# Side chains at an antibody interface with an OmpA-like domain

The antibody covered a mostly helical surface on an OmpA-like domain-containing protein from Kribbella. Charged and polar side chains lay among hydrophobic ones there, with loops at the edges.

Target sequence: MHREKNAVRVVFTEGVFATGTDLSPAGERALAALGERLPGLQATITVTGYSVVVPGGTNSGGSRTALLRARVATQELSTASGLPLTAFTMQSGDQAHPPYRTDAQNRTVTVTLTPAATR

Starting antibody Fv: VH: QVQLPESGPRLVKPSETLSLTCSVSGESISSSRYAWTWIRQHPGKGLEWIGNIYYSGSTDYSPSLKTRLTISIDTSKNQFYLRLNSATAADTAVYYCARARAYRARGSYSGQRITVWGQGTTVTVSS VL: DIVMTQSPLSLPVTPGEPASISCRSSQSLVHSNGFIYLDWYLQKPGQSPQLLIYLADIQFSGVPDRFSGSGSGTYFTLKISRVEAEDVGVYYCMQGLQLPLTFGQGTKVEIK

Folding the sequences together gives this model.
């Protein structure tokens, strides 16, 4: 059973972090707005964080930042939605294939809403 | 970027009112989910949370200071204020204003963290 | 009020060596929403406190990778993997779970 057509991926085209794991004011507002729409959805909520792979380095530092970004965004989503932390799956994204070209845009997360599976 | 300078008299006589102003620059005091916060640091001791105010005017006060304490806000001036009545020598401290990210779930308190600190101002309560 | 207790209160260090500071709370800092409201601050000499770590293990923006936080429930640790001279100052843990916010006594880190 293939479920990819049912998933909705929410992206934030201007990024949501100013630096590191520090949310920008616009990023905070965007995450809160999304969070307010989450109650009542019958979906798995996956928060994927991103960072930039540095030249000559490993992905471990970038992967750590990506996962921390997912956790920071999840706190905003959890607060705005009233959903507990256990309602969210948090992960780091592929650091070799960031979603955007610029570092500023890649200071971000994506939120994937996957409806409950059917047989 | 965001700065929170404190101002007010540095010497206060016992029984008088300790009054301080925090001037918020670099962002609007009325546009965010922040608790505008007062914290003090006693000589040779650690940090003590005094209380906070939201842009709506709603306040939270430390129980130990609540009977003497007023925190107020003026959104048109982008400022918030501390008033501590009946000062004693025990109120001698460095006073910080601060910005705390405050979380509420369904109207209930759901945590805070302090994200920005002012530079601090020393207030001495002495004859 | 939640009582926060730090150990040690004084920590002389040699540059390049690891350092560890513990913090214990009188009750669990895990909120029913699952988040852990334990933060670490550093007050460098002559400066205001600055946020280092929040939610037990999240590095604040601009904080070097040598700083890490861990712990849950009532016991927490801040580690500095390789101390540098700029790391001197007083480290505070703070709980953000309940008002009033409460701090540990501080740990003074200084170079031997």
């Amino acid at each position: 059973m293939h479920r990819e057509k049912n998933a909705v991926r929410v992206v934030f085209t201007e990024g949501v972090f100013a630096t590191g794991t520090d949310l920008s004011p616009a990023g905070e507002r965007a995450l809160a707005a999304l969070g307010e729409r989450l109650p009542g959805l019958q979906a798995t909520i996956t928060v994927t964080g991103y960072s930039v792979v540095v030249p000559g380095g490993t992905n471990s530092g970038g992967s750590r930042t990506a996962l921390l970004r997912a956790r920071v965004a999840t706190q905003e989503l959890s607060t705005a939605s009233g959903l507990p932390l256990t309602a969210f799956t948090m992960q780091s994204g592929d650091q070799a294939h960031p979603p955007y070209r610029t570092d500023a845009q890649n200071r971000t997360v994506t939120v994937t809403l996957t409806p409950a599976a059917t047989r | 970027q965001v700065q929170l300078p404190e101002s007010g008299p540095r010497l206060v006589k016992p029984s008088e009112t300790l009054s301080l102003t925090c001037s918020v620059s670099g962002e609007s005091i009325s546009s965010s989910r922040y608790a505008w916060t007062w914290i003090r640091q006693h000589p040779g001791k650690g940090l003590e949370w005094i209380g906070n105010i939201y842009y709506s005017g709603s306040t939270d006060y430390s129980p130990s200071l609540k009977t003497r304490l007023t925190i107020s806000i003026d959104t048109s001036k982008n400022q918030f204020y501390l008033r501590l009545n009946s000062a004693t020598a025990a109120d001698t401290a460095v006073y910080y204003c601060a910005r705390a990210r405050a979380y509420r779930a369904r109207g209930s308190y759901s945590g805070q963290r302090i994200t920005v600190w002012g530079q601090g101002t020393t207030v001495t309560v002495s004859s | 009020d939640i009582v926060m207790t730090q150990s040690p209160l004084s920590l002389p260090v040699t540059p390049g060596e690891p350092a560890s500071i513990s913090c214990r709370s009188s009750q669990s800092l895990v909120h029913s929403n699952g988040f852990i409201y334990l933060d670490w601050y550093l007050q460098k000499p002559g400066q205001s406190p600055q946020l280092l770590i929040y939610l037990a293990d999240i590095q604040f923006s601009g904080v070097p990778d040598r700083f890490s936080g861990s712990g849950s429930g009532t016991y927490f640790t801040l580690k500095i993997s390789r101390v540098e001279a700029e790391d001197v100052g007083v480290y505070y843990c703070m709980q953000g779970l309940q008002l009033p916010l409460t701090f540990g006594q501080g740990t003074k880190v200084e170079i031997k």

All structures and binding effects described here were predicted by computation, not measured. The prefixes H: and L: mark the antibody's heavy and light chains, and unprefixed residues belong to the target. Numbering is sequential along each chain.

Initially, CDR-H3 and the light chain met the helix bearing Arg71, Gln75 and Glu76. CDR-L1 also reached Leu85, CDR-L2 the loop from Thr19 to Asp22, and CDR-H1 Glu28. Each design was built from the running best and compared with it.

## H:Tyr103 to Ser and L:Leu55 to Val

Replacing H:Tyr103 with Ser and L:Leu55 with Val was predicted to be severely damaging. The tyrosine had hydrogen-bonded to Gln75 and Glu76 and packed against both and Thr79, while the leucine lay against Gln75. The variant could not be docked reliably. Shortening both side chains may have left Gln75 poorly covered, but their effects were inseparable.

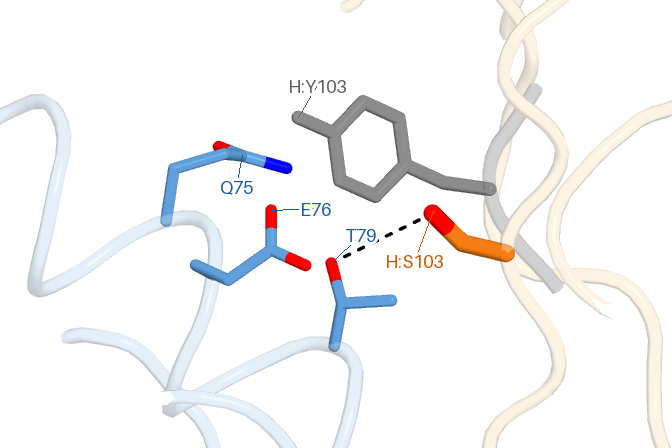
H:Tyr103 to Ser beside Gln75, Glu76 and Thr79, with the old side chain gray, the new one orange and target residues blue. Only one of the repeated predictions is pictured each time, with dashes for its possible hydrogen bonds; some don't hold up in repeat predictions, and the text doesn't count them.

## L:Gly34 to Asp and L:Tyr54 to Glu

L:Gly34 to Asp with L:Tyr54 to Glu was also predicted to be highly damaging. The glycine had grazed Leu85, and the framework tyrosine had rested on Val72. No dependable binding geometry emerged. Both replacements put negative charge near hydrophobic side chains, which cannot compensate for the water a carboxylate loses on burial, so either could have contributed.

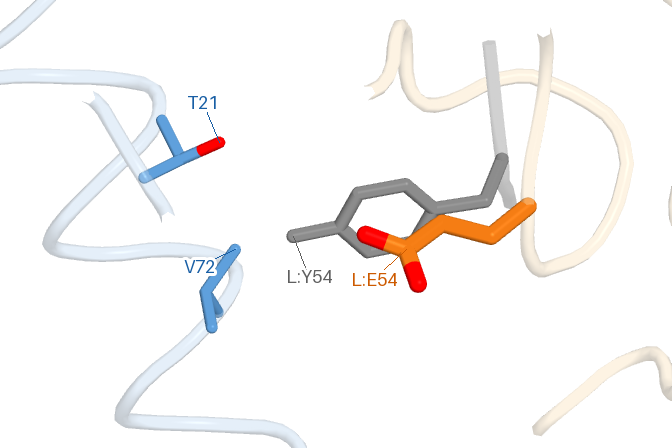
L:Tyr54 to Glu near Thr21 and Val72.

## H:Tyr103 to Asn and L:Ser61 to Glu

The prediction for H:Tyr103 to Asn together with L:Ser61 to Glu was damaging. The serine had hydrogen-bonded to Thr19 and packed against Asp22. The new complex was too uncertain to read, leaving loss of the tyrosine ring and repulsion between glutamate and Asp22 as possible causes.

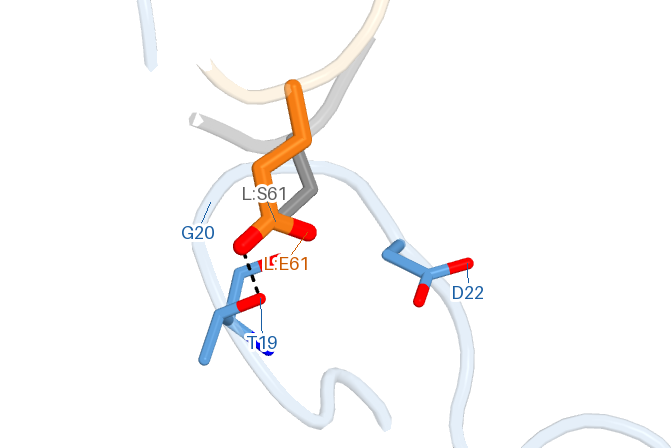
L:Ser61 to Glu near Thr19, Gly20 and Asp22.

## H:Arg106 to Lys

H:Arg106 to Lys was predicted to be tolerated, with no clear change. Arginine had only brushed Gly82, and lysine made no consistent contact. Apparently little was at stake in this swap of positive side chains, and arginine stayed.

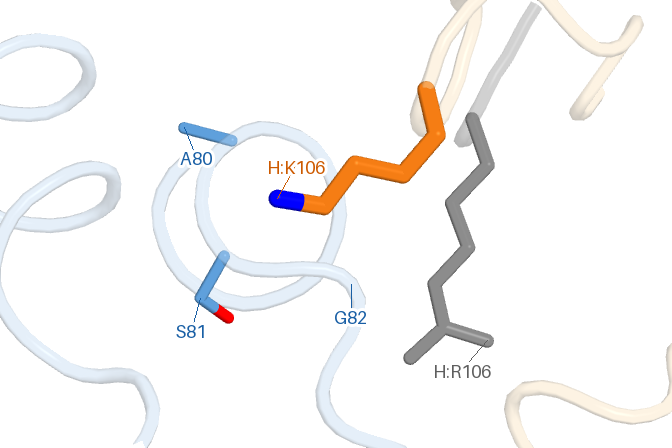
H:Arg106 to Lys near Ala80, Ser81 and Gly82.

## L:Leu55 to Arg

On its own, L:Leu55 to Arg was predicted to be severely damaging. Leucine had packed against Gln75, whereas the arginine variant had no trustworthy placement. A long, positive side chain plausibly fitted badly here, close to the target's own Arg71.

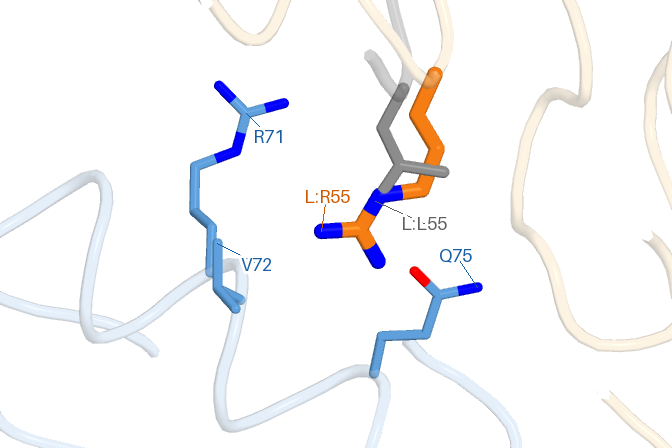
L:Leu55 to Arg near Arg71, Val72 and Gln75.

## L:Gln59 to Pro

L:Gln59 to Pro was predicted to be advantageous, and this design became the running best. Glutamine had made a backbone hydrogen bond to Thr21; proline instead packed against Leu68. Elsewhere, H:Arg106 gained a hydrogen bond to the Ser81 backbone and L:Ser61 one to Asp22, while L:Tyr54 left Val72. Proline's nonpolar ring suited a leucine neighbour and may also have stiffened CDR-L2.

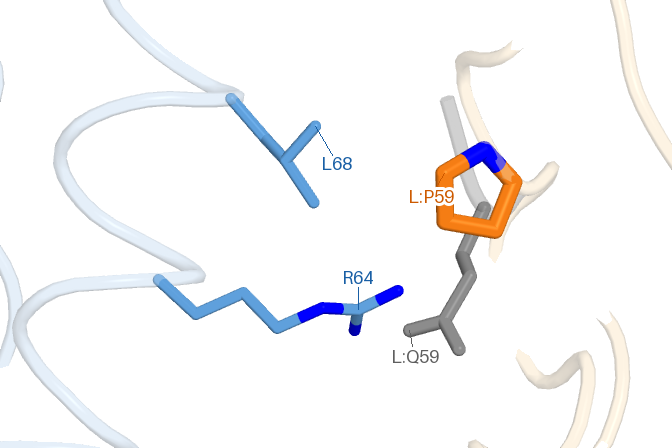
L:Gln59 to Pro beside Arg64 and Leu68.

## L:Asp57 to Gly

A damaging effect was predicted for L:Asp57 to Gly. Aspartate had formed a salt bridge with Arg71, and glycine kept no steady hold on the target. Losing that charge pair was the likeliest cause, though glycine could also have loosened the loop.

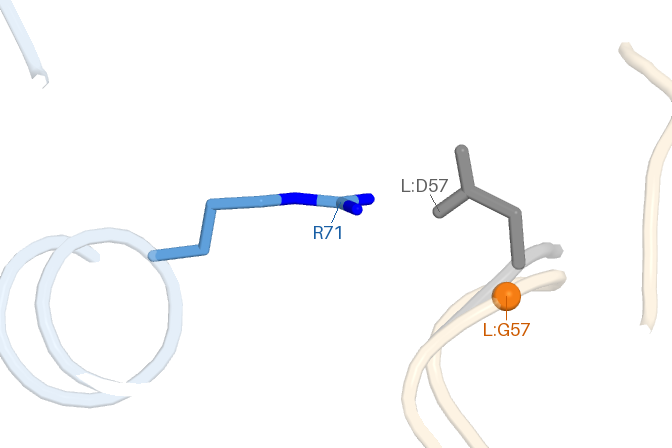
L:Asp57 to Gly opposite Arg71.

## L:Phe35 to Gly

L:Phe35 to Gly was predicted to be highly damaging. The ring had nestled among Thr74, Gln75, Ser78 and Leu85, but glycine merely skimmed Leu85. Hydrogen bonds from H:Tyr103 and H:Arg113 to Gln75 disappeared too, as did that from H:Arg106 to Ser81. This suggested that the ring both filled space and helped seat the neighbouring heavy chain.

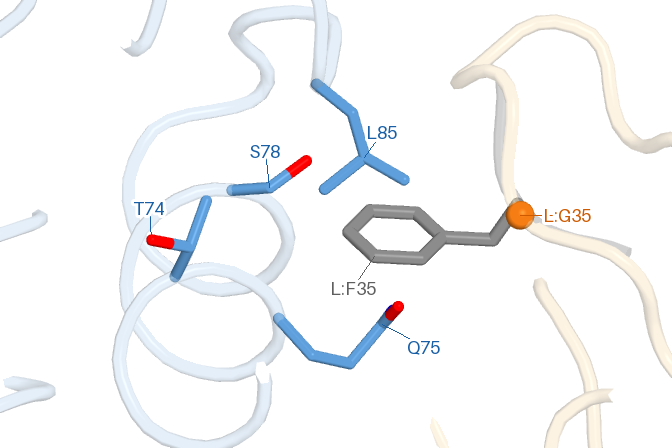
L:Phe35 to Gly among Thr74, Gln75, Ser78 and Leu85.

## L:Gly34 to Pro and L:Asp57 to Asn

Combining L:Gly34 to Pro with L:Asp57 to Asn was predicted to be severely damaging. The original residues had lightly touched Leu85 and paired with Arg71, respectively; the variant's position was unresolved. Asparagine lacks the charge for a salt bridge, and proline forbids many backbone angles open to glycine. Either might have mattered.

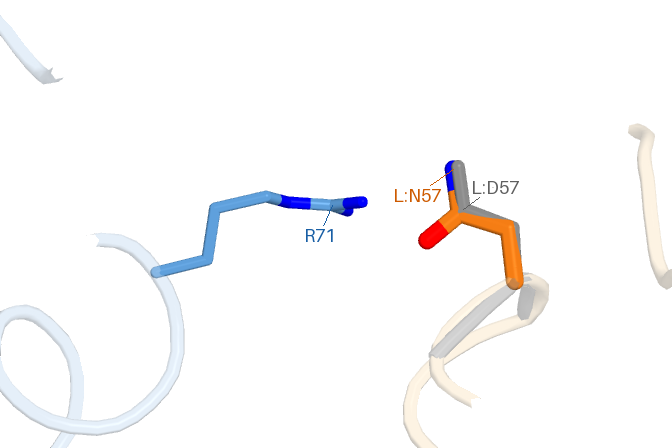
L:Asp57 to Asn opposite Arg71, with the variant overlaid on the earlier design's pose.

## L:Gly34 to Asp

Made alone, L:Gly34 to Asp was predicted to be damaging. Where glycine had grazed Leu85, aspartate grazed Pro84, Leu85 and Thr86 without finding a bonding partner. An unpaired charge or a strained CDR-L1 backbone could explain the cost, but such faint contacts did not settle it.

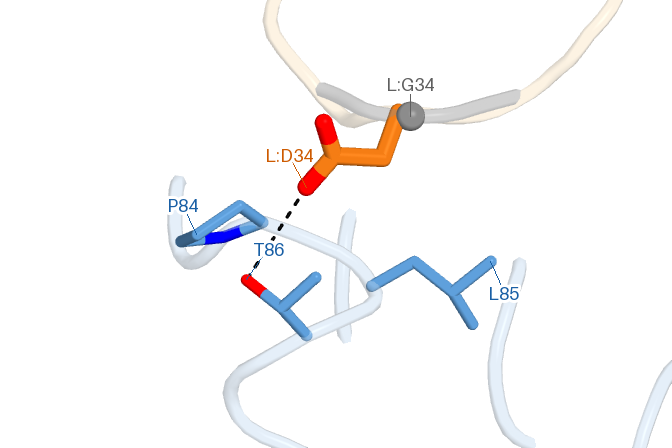
L:Gly34 to Asp beside Pro84, Leu85 and Thr86.

## H:Tyr103 to Phe and H:Ala105 to Gly

Together, H:Tyr103 to Phe and H:Ala105 to Gly were predicted to be advantageous, and both entered the running best. Phenylalanine still packed against Gln75 and Thr79, but gave up the tyrosine's hydrogen bonds and its packing on Glu76. Glycine, like alanine, scarcely reached Thr79. Meanwhile, L:Tyr54 regained Val72 and hydrogen-bonded to Thr21. The hydroxyl at H:103 thus appeared dispensable, although neither replacement could be credited alone.

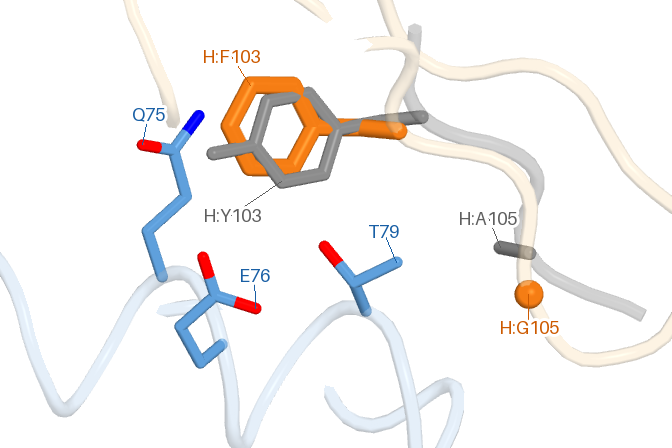
H:Tyr103 to Phe and H:Ala105 to Gly near Gln75, Glu76 and Thr79.

## H:Tyr34 to His and H:Arg104 to Asn

H:Tyr34 to His with H:Arg104 to Asn was predicted to be tolerated, leaving the running best unchanged. Histidine lost the tyrosine's faint contact with Glu28, and asparagine brushed Thr79 as arginine had. Both positions seemed peripheral in this design.

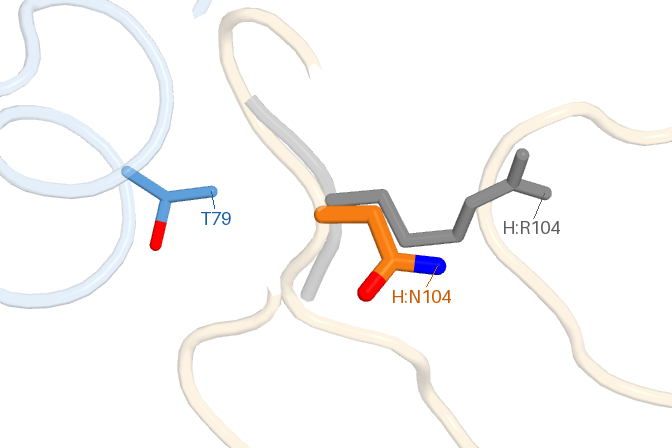
H:Arg104 to Asn beside Thr79.

## H:Arg101 to Asn

For H:Arg101 to Asn, the predicted effect was damaging. The salt bridge to Glu76 gave way to a hydrogen bond with Glu28. A short, neutral amide was apparently a poor substitute for arginine's reach and positive charge near these glutamates.

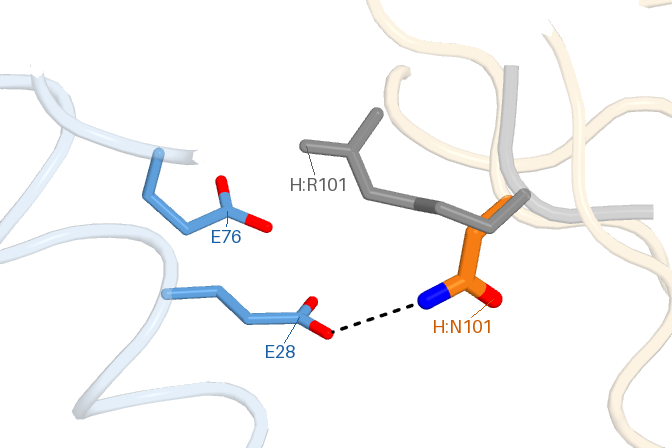
H:Arg101 to Asn near Glu28 and Glu76.

## L:Asn33 to Ser

L:Asn33 to Ser was predicted to be tolerated, and was not carried forward. Both residues hydrogen-bonded through their backbone to the backbone of Leu85. That bond needs no particular side chain, which probably explained the similar outcome.

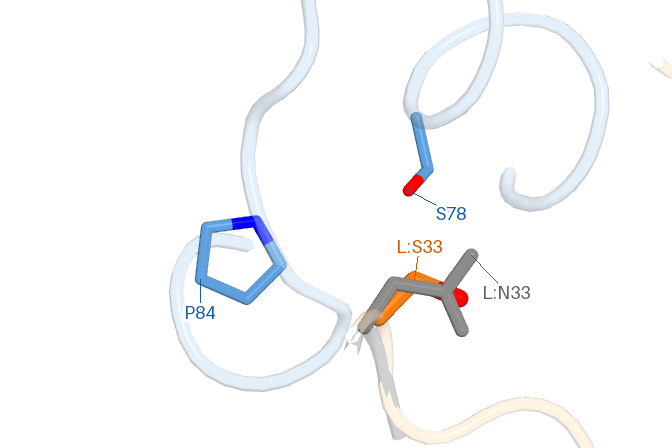
L:Asn33 to Ser near Ser78 and Pro84.

## L:Tyr54 to Leu

The replacement of L:Tyr54 with Leu was predicted to be advantageous and joined the running best. Tyrosine had hydrogen-bonded to Thr21 and packed against Val72, while leucine touched both only lightly. The gains lay elsewhere: H:Tyr34 packed against Glu28, and L:Ser61 made hydrogen bonds involving backbone atoms with Thr19 and Thr21. A smaller, still hydrophobic side chain may have let its neighbours settle closer.

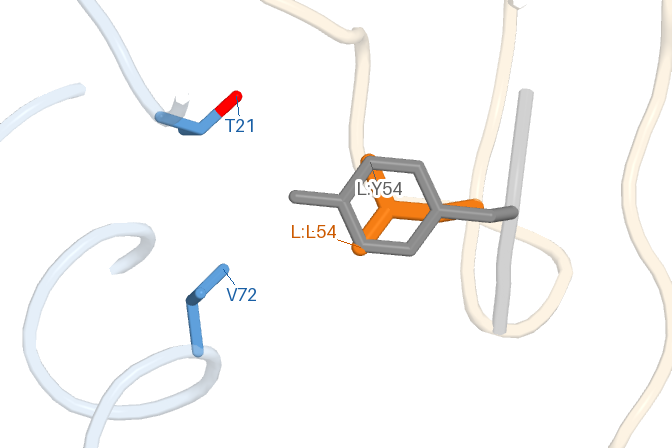
L:Tyr54 to Leu beside Thr21 and Val72.

## H:Arg101 to Ile

H:Arg101 to Ile was predicted to be severely damaging. Isoleucine lost the Glu76 salt bridge and hardly touched Glu28. H:Tyr34 lost its packing on Glu28 and L:Ser61 its bond to Thr21, and a new backbone hydrogen bond between H:Gly105 and Thr79 did not compensate. Like asparagine, isoleucine lacked positive charge, and it could not even offer the glutamates a side-chain hydrogen bond.

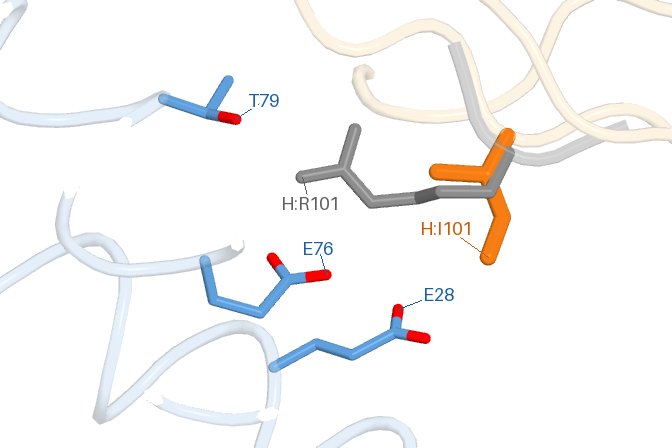
H:Arg101 to Ile near Glu28, Glu76 and Thr79.

## H:Phe103 to Met

Exchanging H:Phe103 for Met was predicted to be damaging. Methionine kept contact with Gln75 but lost Thr79, and H:Tyr34 no longer packed against Glu28. Hydrophobicity alone seemed insufficient: a broad, rigid ring probably spanned this turn of helix better than a flexible chain.

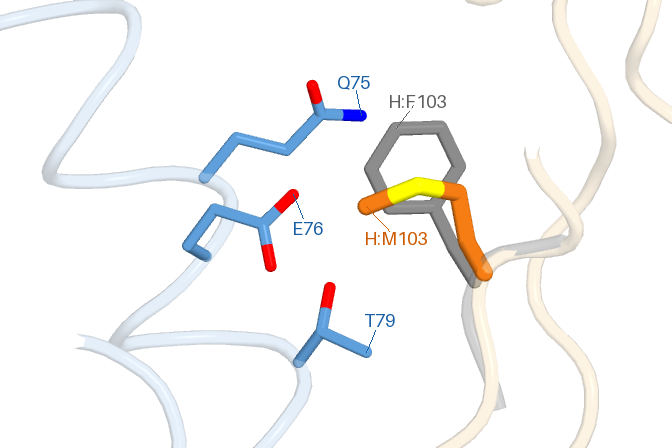
H:Phe103 to Met near Gln75, Glu76 and Thr79.

## The resulting design

The best design overall carried L:Gln59 to Pro, H:Tyr103 to Phe, H:Ala105 to Gly and L:Tyr54 to Leu. It was predicted to bind far better than the starting antibody, with a confidently modelled interface.

Final sequence: VH: QVQLPESGPRLVKPSETLSLTCSVSGESISSSRYAWTWIRQHPGKGLEWIGNIYYSGSTDYSPSLKTRLTISIDTSKNQFYLRLNSATAADTAVYYCARARAFRGRGSYSGQRITVWGQGTTVTVSS VL: DIVMTQSPLSLPVTPGEPASISCRSSQSLVHSNGFIYLDWYLQKPGQSPQLLILLADIPFSGVPDRFSGSGSGTYFTLKISRVEAEDVGVYYCMQGLQLPLTFGQGTKVEIK

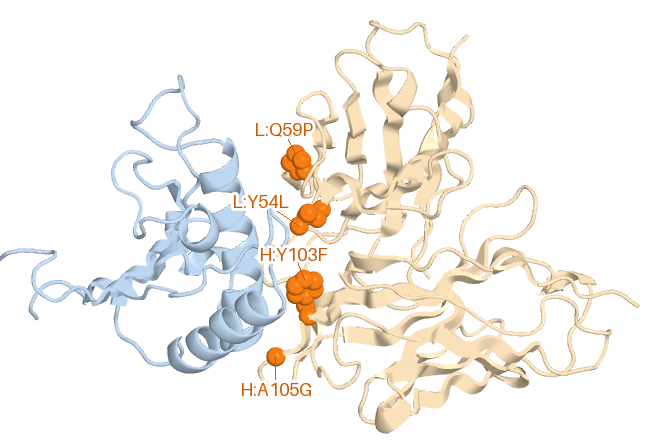
The whole final complex, with the target pale blue, the antibody pale orange and side chains differing from the start as orange spheres.

## What this target wants from a binder

The predictions favored close packing around Gln75, with a salt bridge on either side. Aromatic rings suited L:35, against Thr74, Gln75, Ser78 and Leu85, and H:103, across Gln75 and Thr79. Leucine suited L:55. Aspartate at L:57 matched Arg71, and arginine at H:101 matched Glu76. In the final model, H:Arg113 and L:Tyr37 also hydrogen-bonded to Gln75, and L:Ile58 covered Leu68 and Val72, though these were never varied.

Toward the edges, the predictions preferred proline at L:59, leucine at L:54 and glycine at L:34, while allowing some latitude at L:33, H:34, H:104 and H:106. They argued against removing either salt bridge, giving up either ring, or introducing arginine at L:55 or aspartate at L:34.